The target is an anti-sigma factor antagonist from Muribaculaceae.

Target sequence: MNVYLTQTGNHFDVAVSGNVDTQTAPEFINAVEPLRVLKNGSICIDCQRMEYISSTGLRAFVILLKTAKANNTTLIIKNLVPTVKELFDITGFSHIFSIE

Starting minibinder: GLEELIRRLRRLLREIRENASSGGFSADAYRFLRSYLNYLYAKAASGEFSRAEFREEFRDFFEIARDLLGDEEEESEALRRFFEMQDEVEDYLA

All structures and outcomes here are computed predictions rather than measurements, so real binding may differ.

Q: Binder Arg31 rests against target His95, while binder Arg59 only grazes target Thr56. What does R31I+R59I do?

A: Predicted affinity decreases, so the starting design remains the reference. Ile31 still meets His95, but Ile59 has no lasting contact, and binder Glu56 loses its hydrogen bond to Thr56. Either mutation could be responsible.

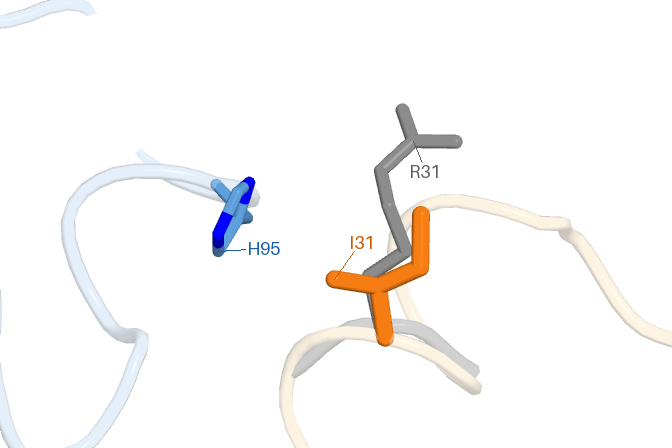
R31I beside target His95, with the old side chain gray, the new one orange and the target blue. Throughout, dashed lines are the polar contacts of just the one model drawn; the text goes by what most predictions agree on, which may be fewer bonds.

Q: Binder Asp60 hydrogen-bonds to target Ser55 and Thr56. What if it changes along with Arg31, the neighbor of target His95, in R31A+D60I?

A: The modelled interface improves, and this candidate becomes the reference. Ala31 keeps the His95 contact, and Ile60 lies against Ser55. Binder Glu57 gains a hydrogen bond to Ser55, while binder Glu56 loses its bonds to target Thr22 and Thr56. Isoleucine may be cheaper to shield from water than a charged aspartate, though neither mutation can be credited alone.

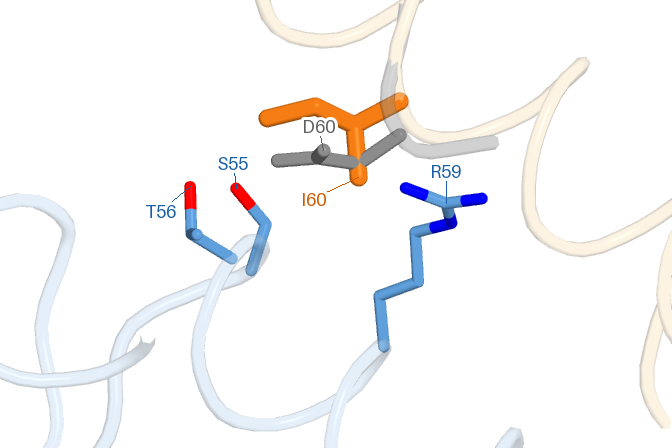
D60I with target Ser55, Thr56 and Arg59.

Q: Binder Ser35 brushes target Ile90, Thr91, Gly92 and His95, and binder Glu57 now bonds to target Ser55. How does S35A+E57L fare?

A: The modelled interaction gets much weaker, and the binder cannot be placed reliably. Leucine cannot supply the glutamate's hydrogen bond and alanine lacks the serine's hydroxyl, so either loss might matter.

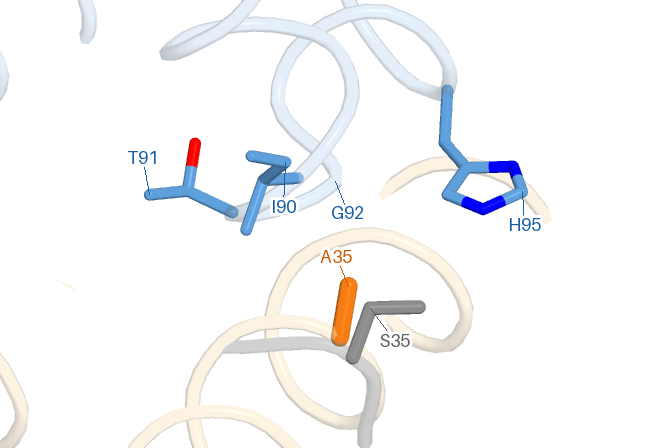
S35A overlaid on the reference pose, with target Ile90, Thr91, Gly92 and His95.

Q: Binder Ala27 makes no consistent contact with the target. Does A27S matter?

A: Predicted affinity stays about level, and the mutation is not kept. Serine finds no steady partner on the target either.

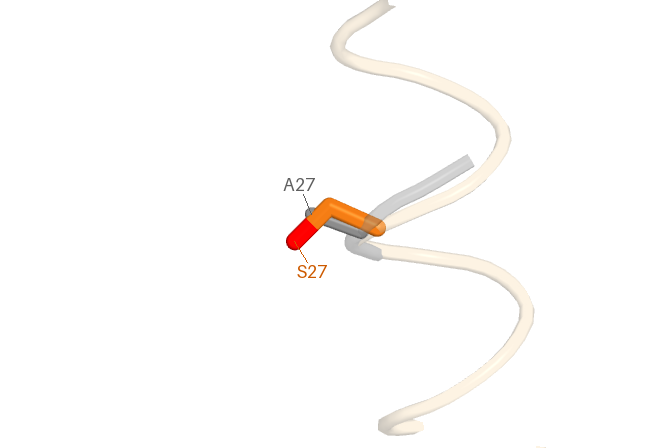
A27S, with no target residue near enough to draw.

Q: Binder Phe32 nestles against target Gly92, Phe93 and Ile96. What happens with F32M?

A: Predicted affinity increases, and Met32 joins the reference. Methionine covers the same residues, while binder Asp28 now reaches target His95 and binder Tyr36 regains the Phe93 contact it had at the start. A flexible hydrophobic chain probably fits this patch better than a rigid ring, letting its neighbors settle.

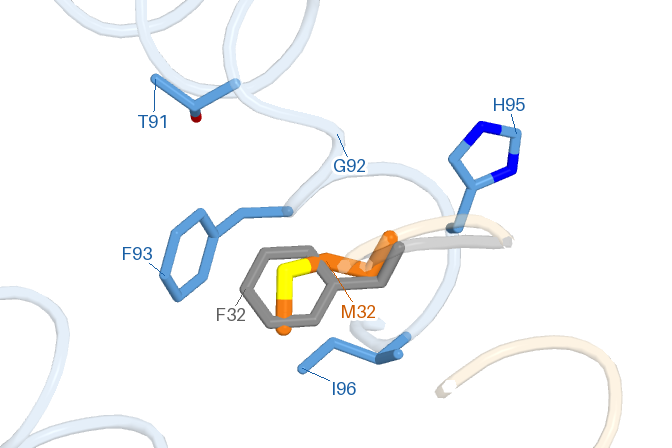
F32M among target Thr91, Gly92, Phe93, His95 and Ile96.

Q: Binder Tyr36 leans on target Thr91 and Phe93 and forms a backbone-to-backbone hydrogen bond with Thr91. What does Y36F change?

A: The modelled interface holds roughly steady, and the reference keeps tyrosine. Phenylalanine preserves those contacts, suggesting the hydroxyl is dispensable. Elsewhere, binder Ser35 gains a hydrogen bond to target His95, while binder Phe25 leaves target Leu65 and Lys69.

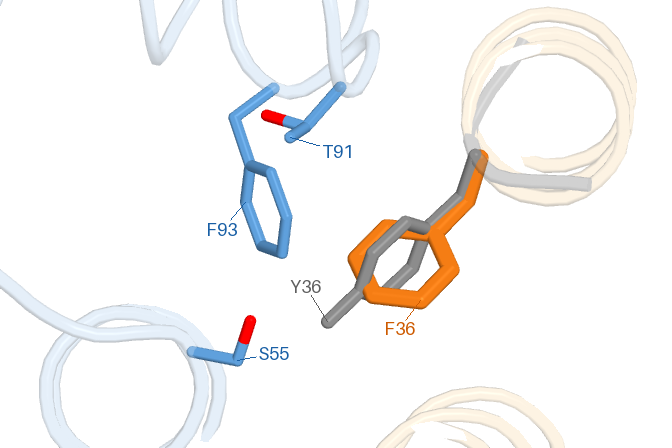
Y36F with target Ser55, Thr91 and Phe93.

Q: Leu68, in the binder's third helix, touches target Val62 and Ile96. What comes of L68P?

A: The modelled interface deteriorates. Pro68 only skims target Lys66, and binder Phe25 and Asp28 lose their contacts. Lost hydrophobic packing is a likely cause, and proline may also distort the helix.

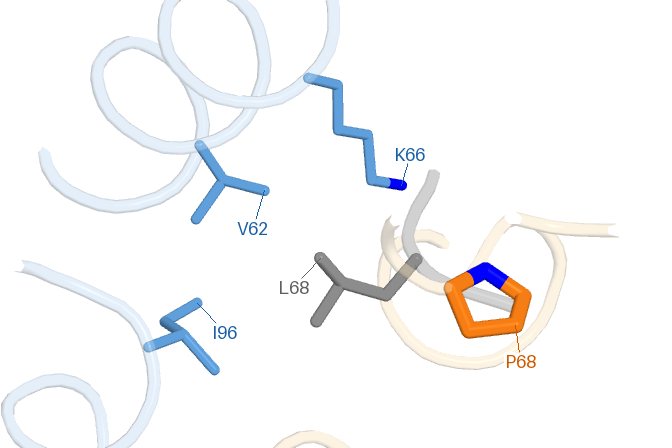
L68P with target Val62, Lys66 and Ile96.

Q: Binder Asp28 sits against target His95. What if D28N removes its charge?

A: There is little change in predicted affinity, and Asp28 stays. Asparagine makes only glancing contact with target His95 and Ile96, so neither the charge nor a snug fit seems essential here.

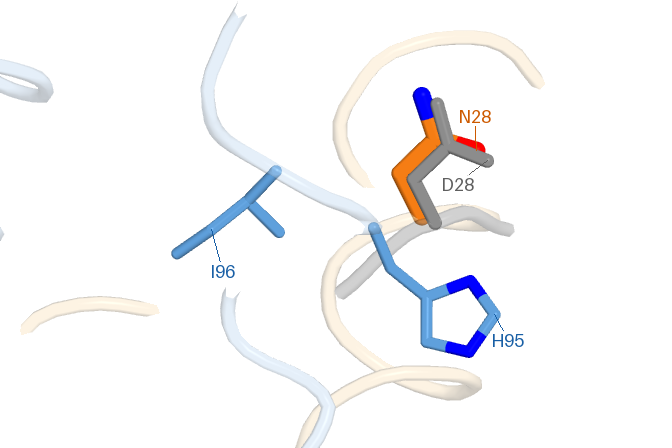
D28N near target His95 and Ile96.

Q: With binder Asp28 against target His95, and binder Leu68 against target Val62 and Ile96, how does D28N+L68A do?

A: The modelled interaction gets weaker. Asn28 touches His95, but Ala68 has no stable contact, and binder Phe25 parts from target Leu65 and Lys69. Since D28N alone makes little difference, the shortened leucine is the likelier cause.

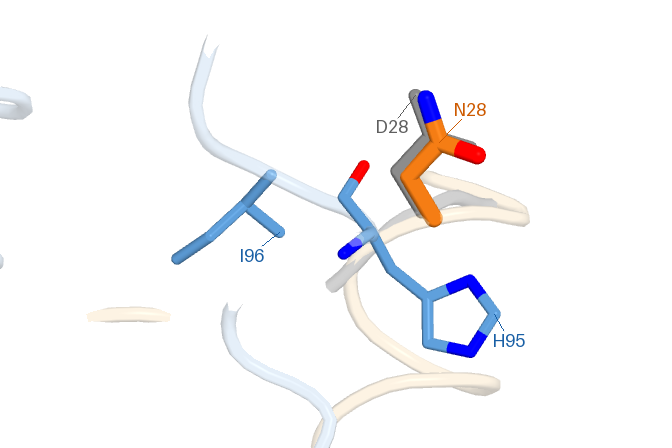
The D28N mutation of this pair, with target His95 and Ile96.

Q: Binder Glu63 forms a salt bridge with target Arg59, whereas binder Arg81 has no regular partner on the target. What does E63A+R81E bring?

A: Predicted affinity is essentially unchanged, and neither mutation is adopted. Ala63 still touches Arg59, Glu81 stays out of contact, and binder Ile64 picks up target Phe93. The salt bridge may be worth little, or other changes may offset its loss.

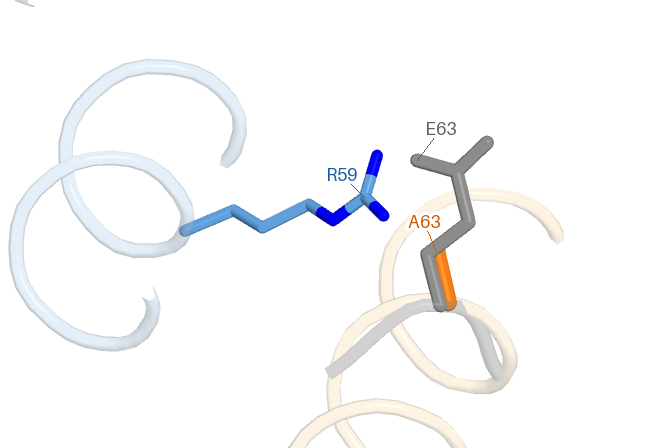
E63A beside target Arg59.

Q: What does L68A do by itself, trimming the binder side chain that meets target Val62 and Ile96?

A: Predicted affinity decreases. Alanine again loses both partners, and binder Phe25 again disengages. New contacts, including binder Ile60 with target Arg59, do not compensate. Together with the proline result, this suggests that position 68 needs a sizeable hydrophobic side chain.

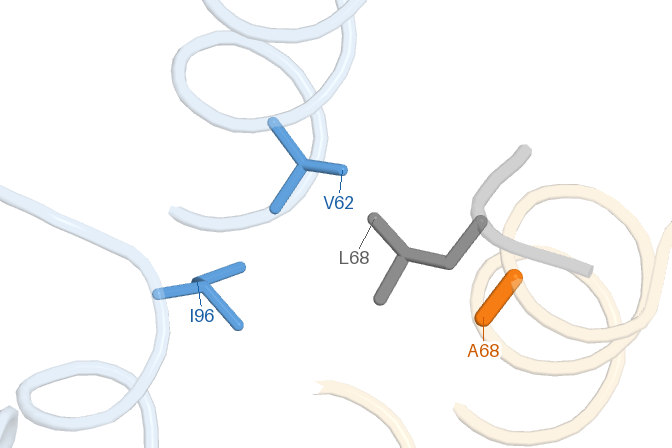
L68A with target Val62 and Ile96.

Q: Binder Met32 lies over target Gly92, Phe93 and Ile96. How does M32K compare?

A: The modelled interface deteriorates sharply, leaving no trustworthy arrangement of the two proteins. Lysine is long and flexible like methionine, but burying its charge in this largely nonpolar patch is probably costly.

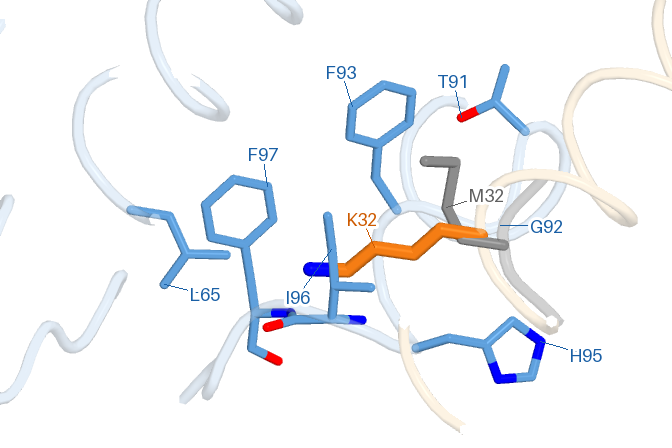
M32K overlaid on the reference pose, with target Leu65, Thr91, Gly92, Phe93, His95, Ile96 and Phe97.

Q: Binder Ile64 rests along target Arg59. What happens when I64E puts a negative charge there?

A: Predicted affinity decreases steeply. Glu64 does form a salt bridge with Arg59, but the binder shifts position, and its Phe25 and Asp28 lose their contacts. Ile64 reaches target Phe93 in several other candidates, so its surroundings may be too hydrophobic for a carboxylate.

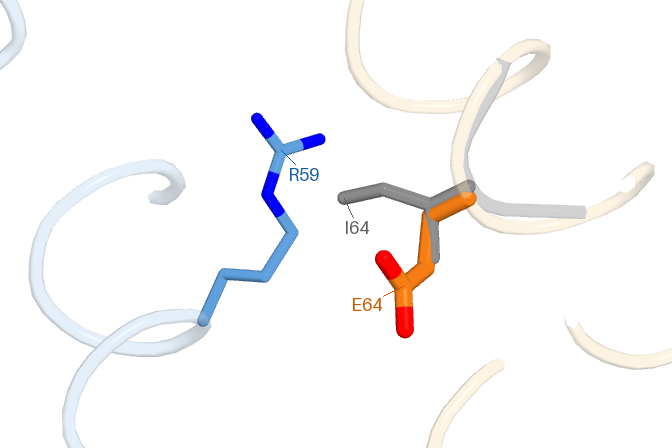
I64E beside target Arg59, with the reference binder overlaid on the candidate's pose.

Q: Binder Asp28 contacts target His95, and binder Ser35 lightly meets target Ile90, Thr91, Gly92 and His95. What follows from D28Y+S35L?

A: The modelled interaction gets far weaker, and no dependable binding geometry emerges. Both side chains grow, so crowding near His95 is plausible, but there are no reliable contacts to confirm it.

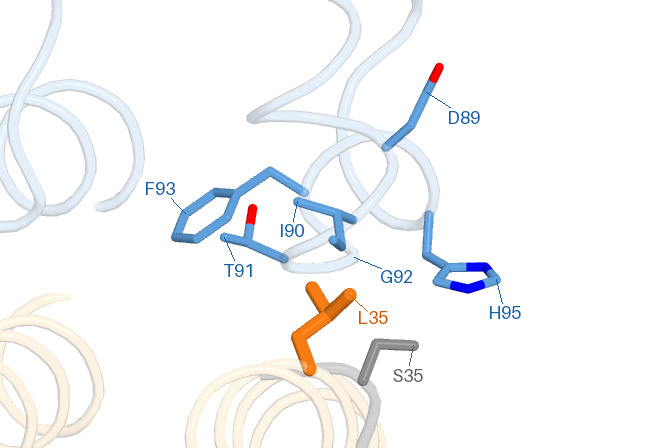
S35L overlaid on the reference pose, with target Asp89, Ile90, Thr91, Gly92, Phe93 and His95.

Q: What about E63A alone, at the binder glutamate that pairs with target Arg59?

A: The modelled interaction is about as strong as before, and the reference stands. Ala63 stays against Arg59, and binder Ile64 again gains target Phe93. The salt bridge appears optional, perhaps because water competes well for both charges.

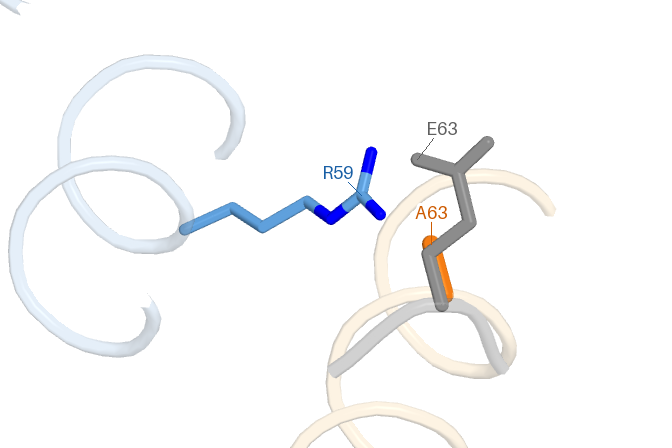
The single mutation E63A with target Arg59.

Q: Binder Met32 covers target Gly92, Phe93 and Ile96, and binder Glu63 pairs with target Arg59. Where does M32I+E63K lead?

A: To a large decrease in predicted affinity. Ile32 keeps Phe93 and Ile96 but loses Gly92, Lys63 puts a positive charge beside Arg59, and binder Leu68 slips off Ile96. Charge repulsion and the branched shape of isoleucine could both contribute.

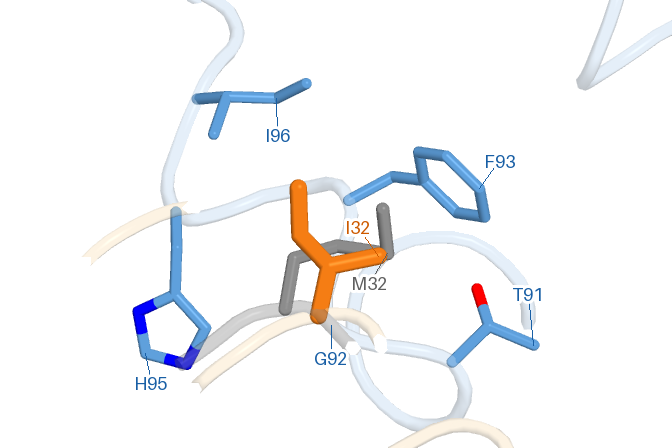
M32I among target Thr91, Gly92, Phe93, His95 and Ile96.

Q: Binder Ile60 presses against target Ser55. What is the effect of I60G?

A: The modelled interface deteriorates markedly. Gly60 scarcely reaches target Ser55 and Thr56, and binder Glu57 loses its hydrogen bond to Ser55. Glycine offers no side chain for packing and may also loosen the helix.

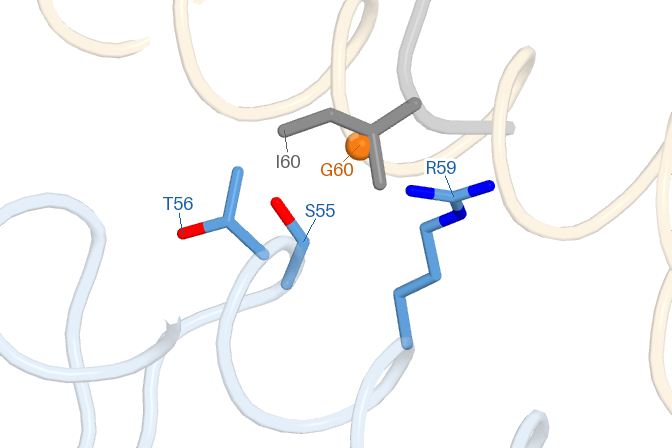
I60G with target Ser55, Thr56 and Arg59.

Q: Binder Tyr36 engages target Thr91 and Phe93, while Asp71, in a binder loop, forms a salt bridge with target Lys66. How does Y36V+D71N turn out?

A: Predicted affinity decreases greatly. Neither new residue holds a target contact, binder Asp28 and Ala31 leave target His95, and binder Met32 leaves target Gly92. Valine is probably too short to replace the ring, though the lost salt bridge may share the blame.

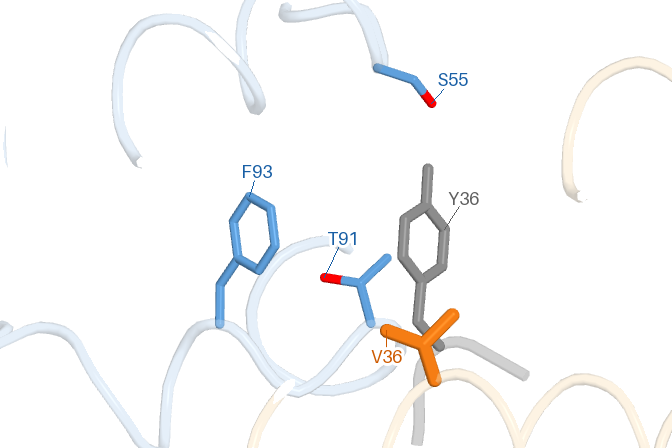
Y36V with target Ser55, Thr91 and Phe93.

The best design overall is R31A+F32M+D60I, which has a confidently modelled interface and higher predicted affinity than the start.

Final sequence: GLEELIRRLRRLLREIRENASSGGFSADAYAMLRSYLNYLYAKAASGEFSRAEFREEFRIFFEIARDLLGDEEEESEALRRFFEMQDEVEDYLA

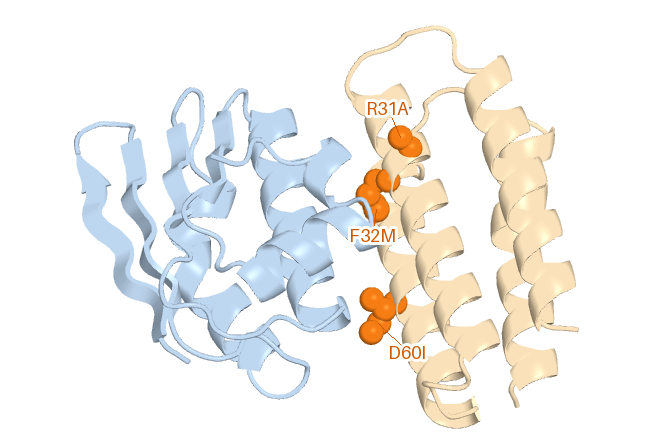
The final complex, with the target pale blue, the binder pale orange and the mutated side chains as orange spheres.

The predictions favor a binder that covers the target's nonpolar surface around Val62, Phe93 and Ile96. That means methionine at binder position 32, leucine at 68 and probably an aromatic ring at 36, where tyrosine and phenylalanine do about equally well. Isoleucine suits binder position 60, against target Ser55, and position 64, along target Arg59. Binder Phe25 and Tyr39 extend the contact surface, though neither is varied here.

Among the binder's polar residues, Ser35, Glu57 and Asp71 are prudent to keep, although the evidence comes only from paired mutations. The negative charge at either 28 or 63 can go with little predicted cost. The predictions argue against lysine at 32, glutamate at 64, glycine at 60, alanine or proline at 68, and possibly a positive charge at 63. On this target, well-fitted hydrophobic side chains appear to count for more than an extra salt bridge.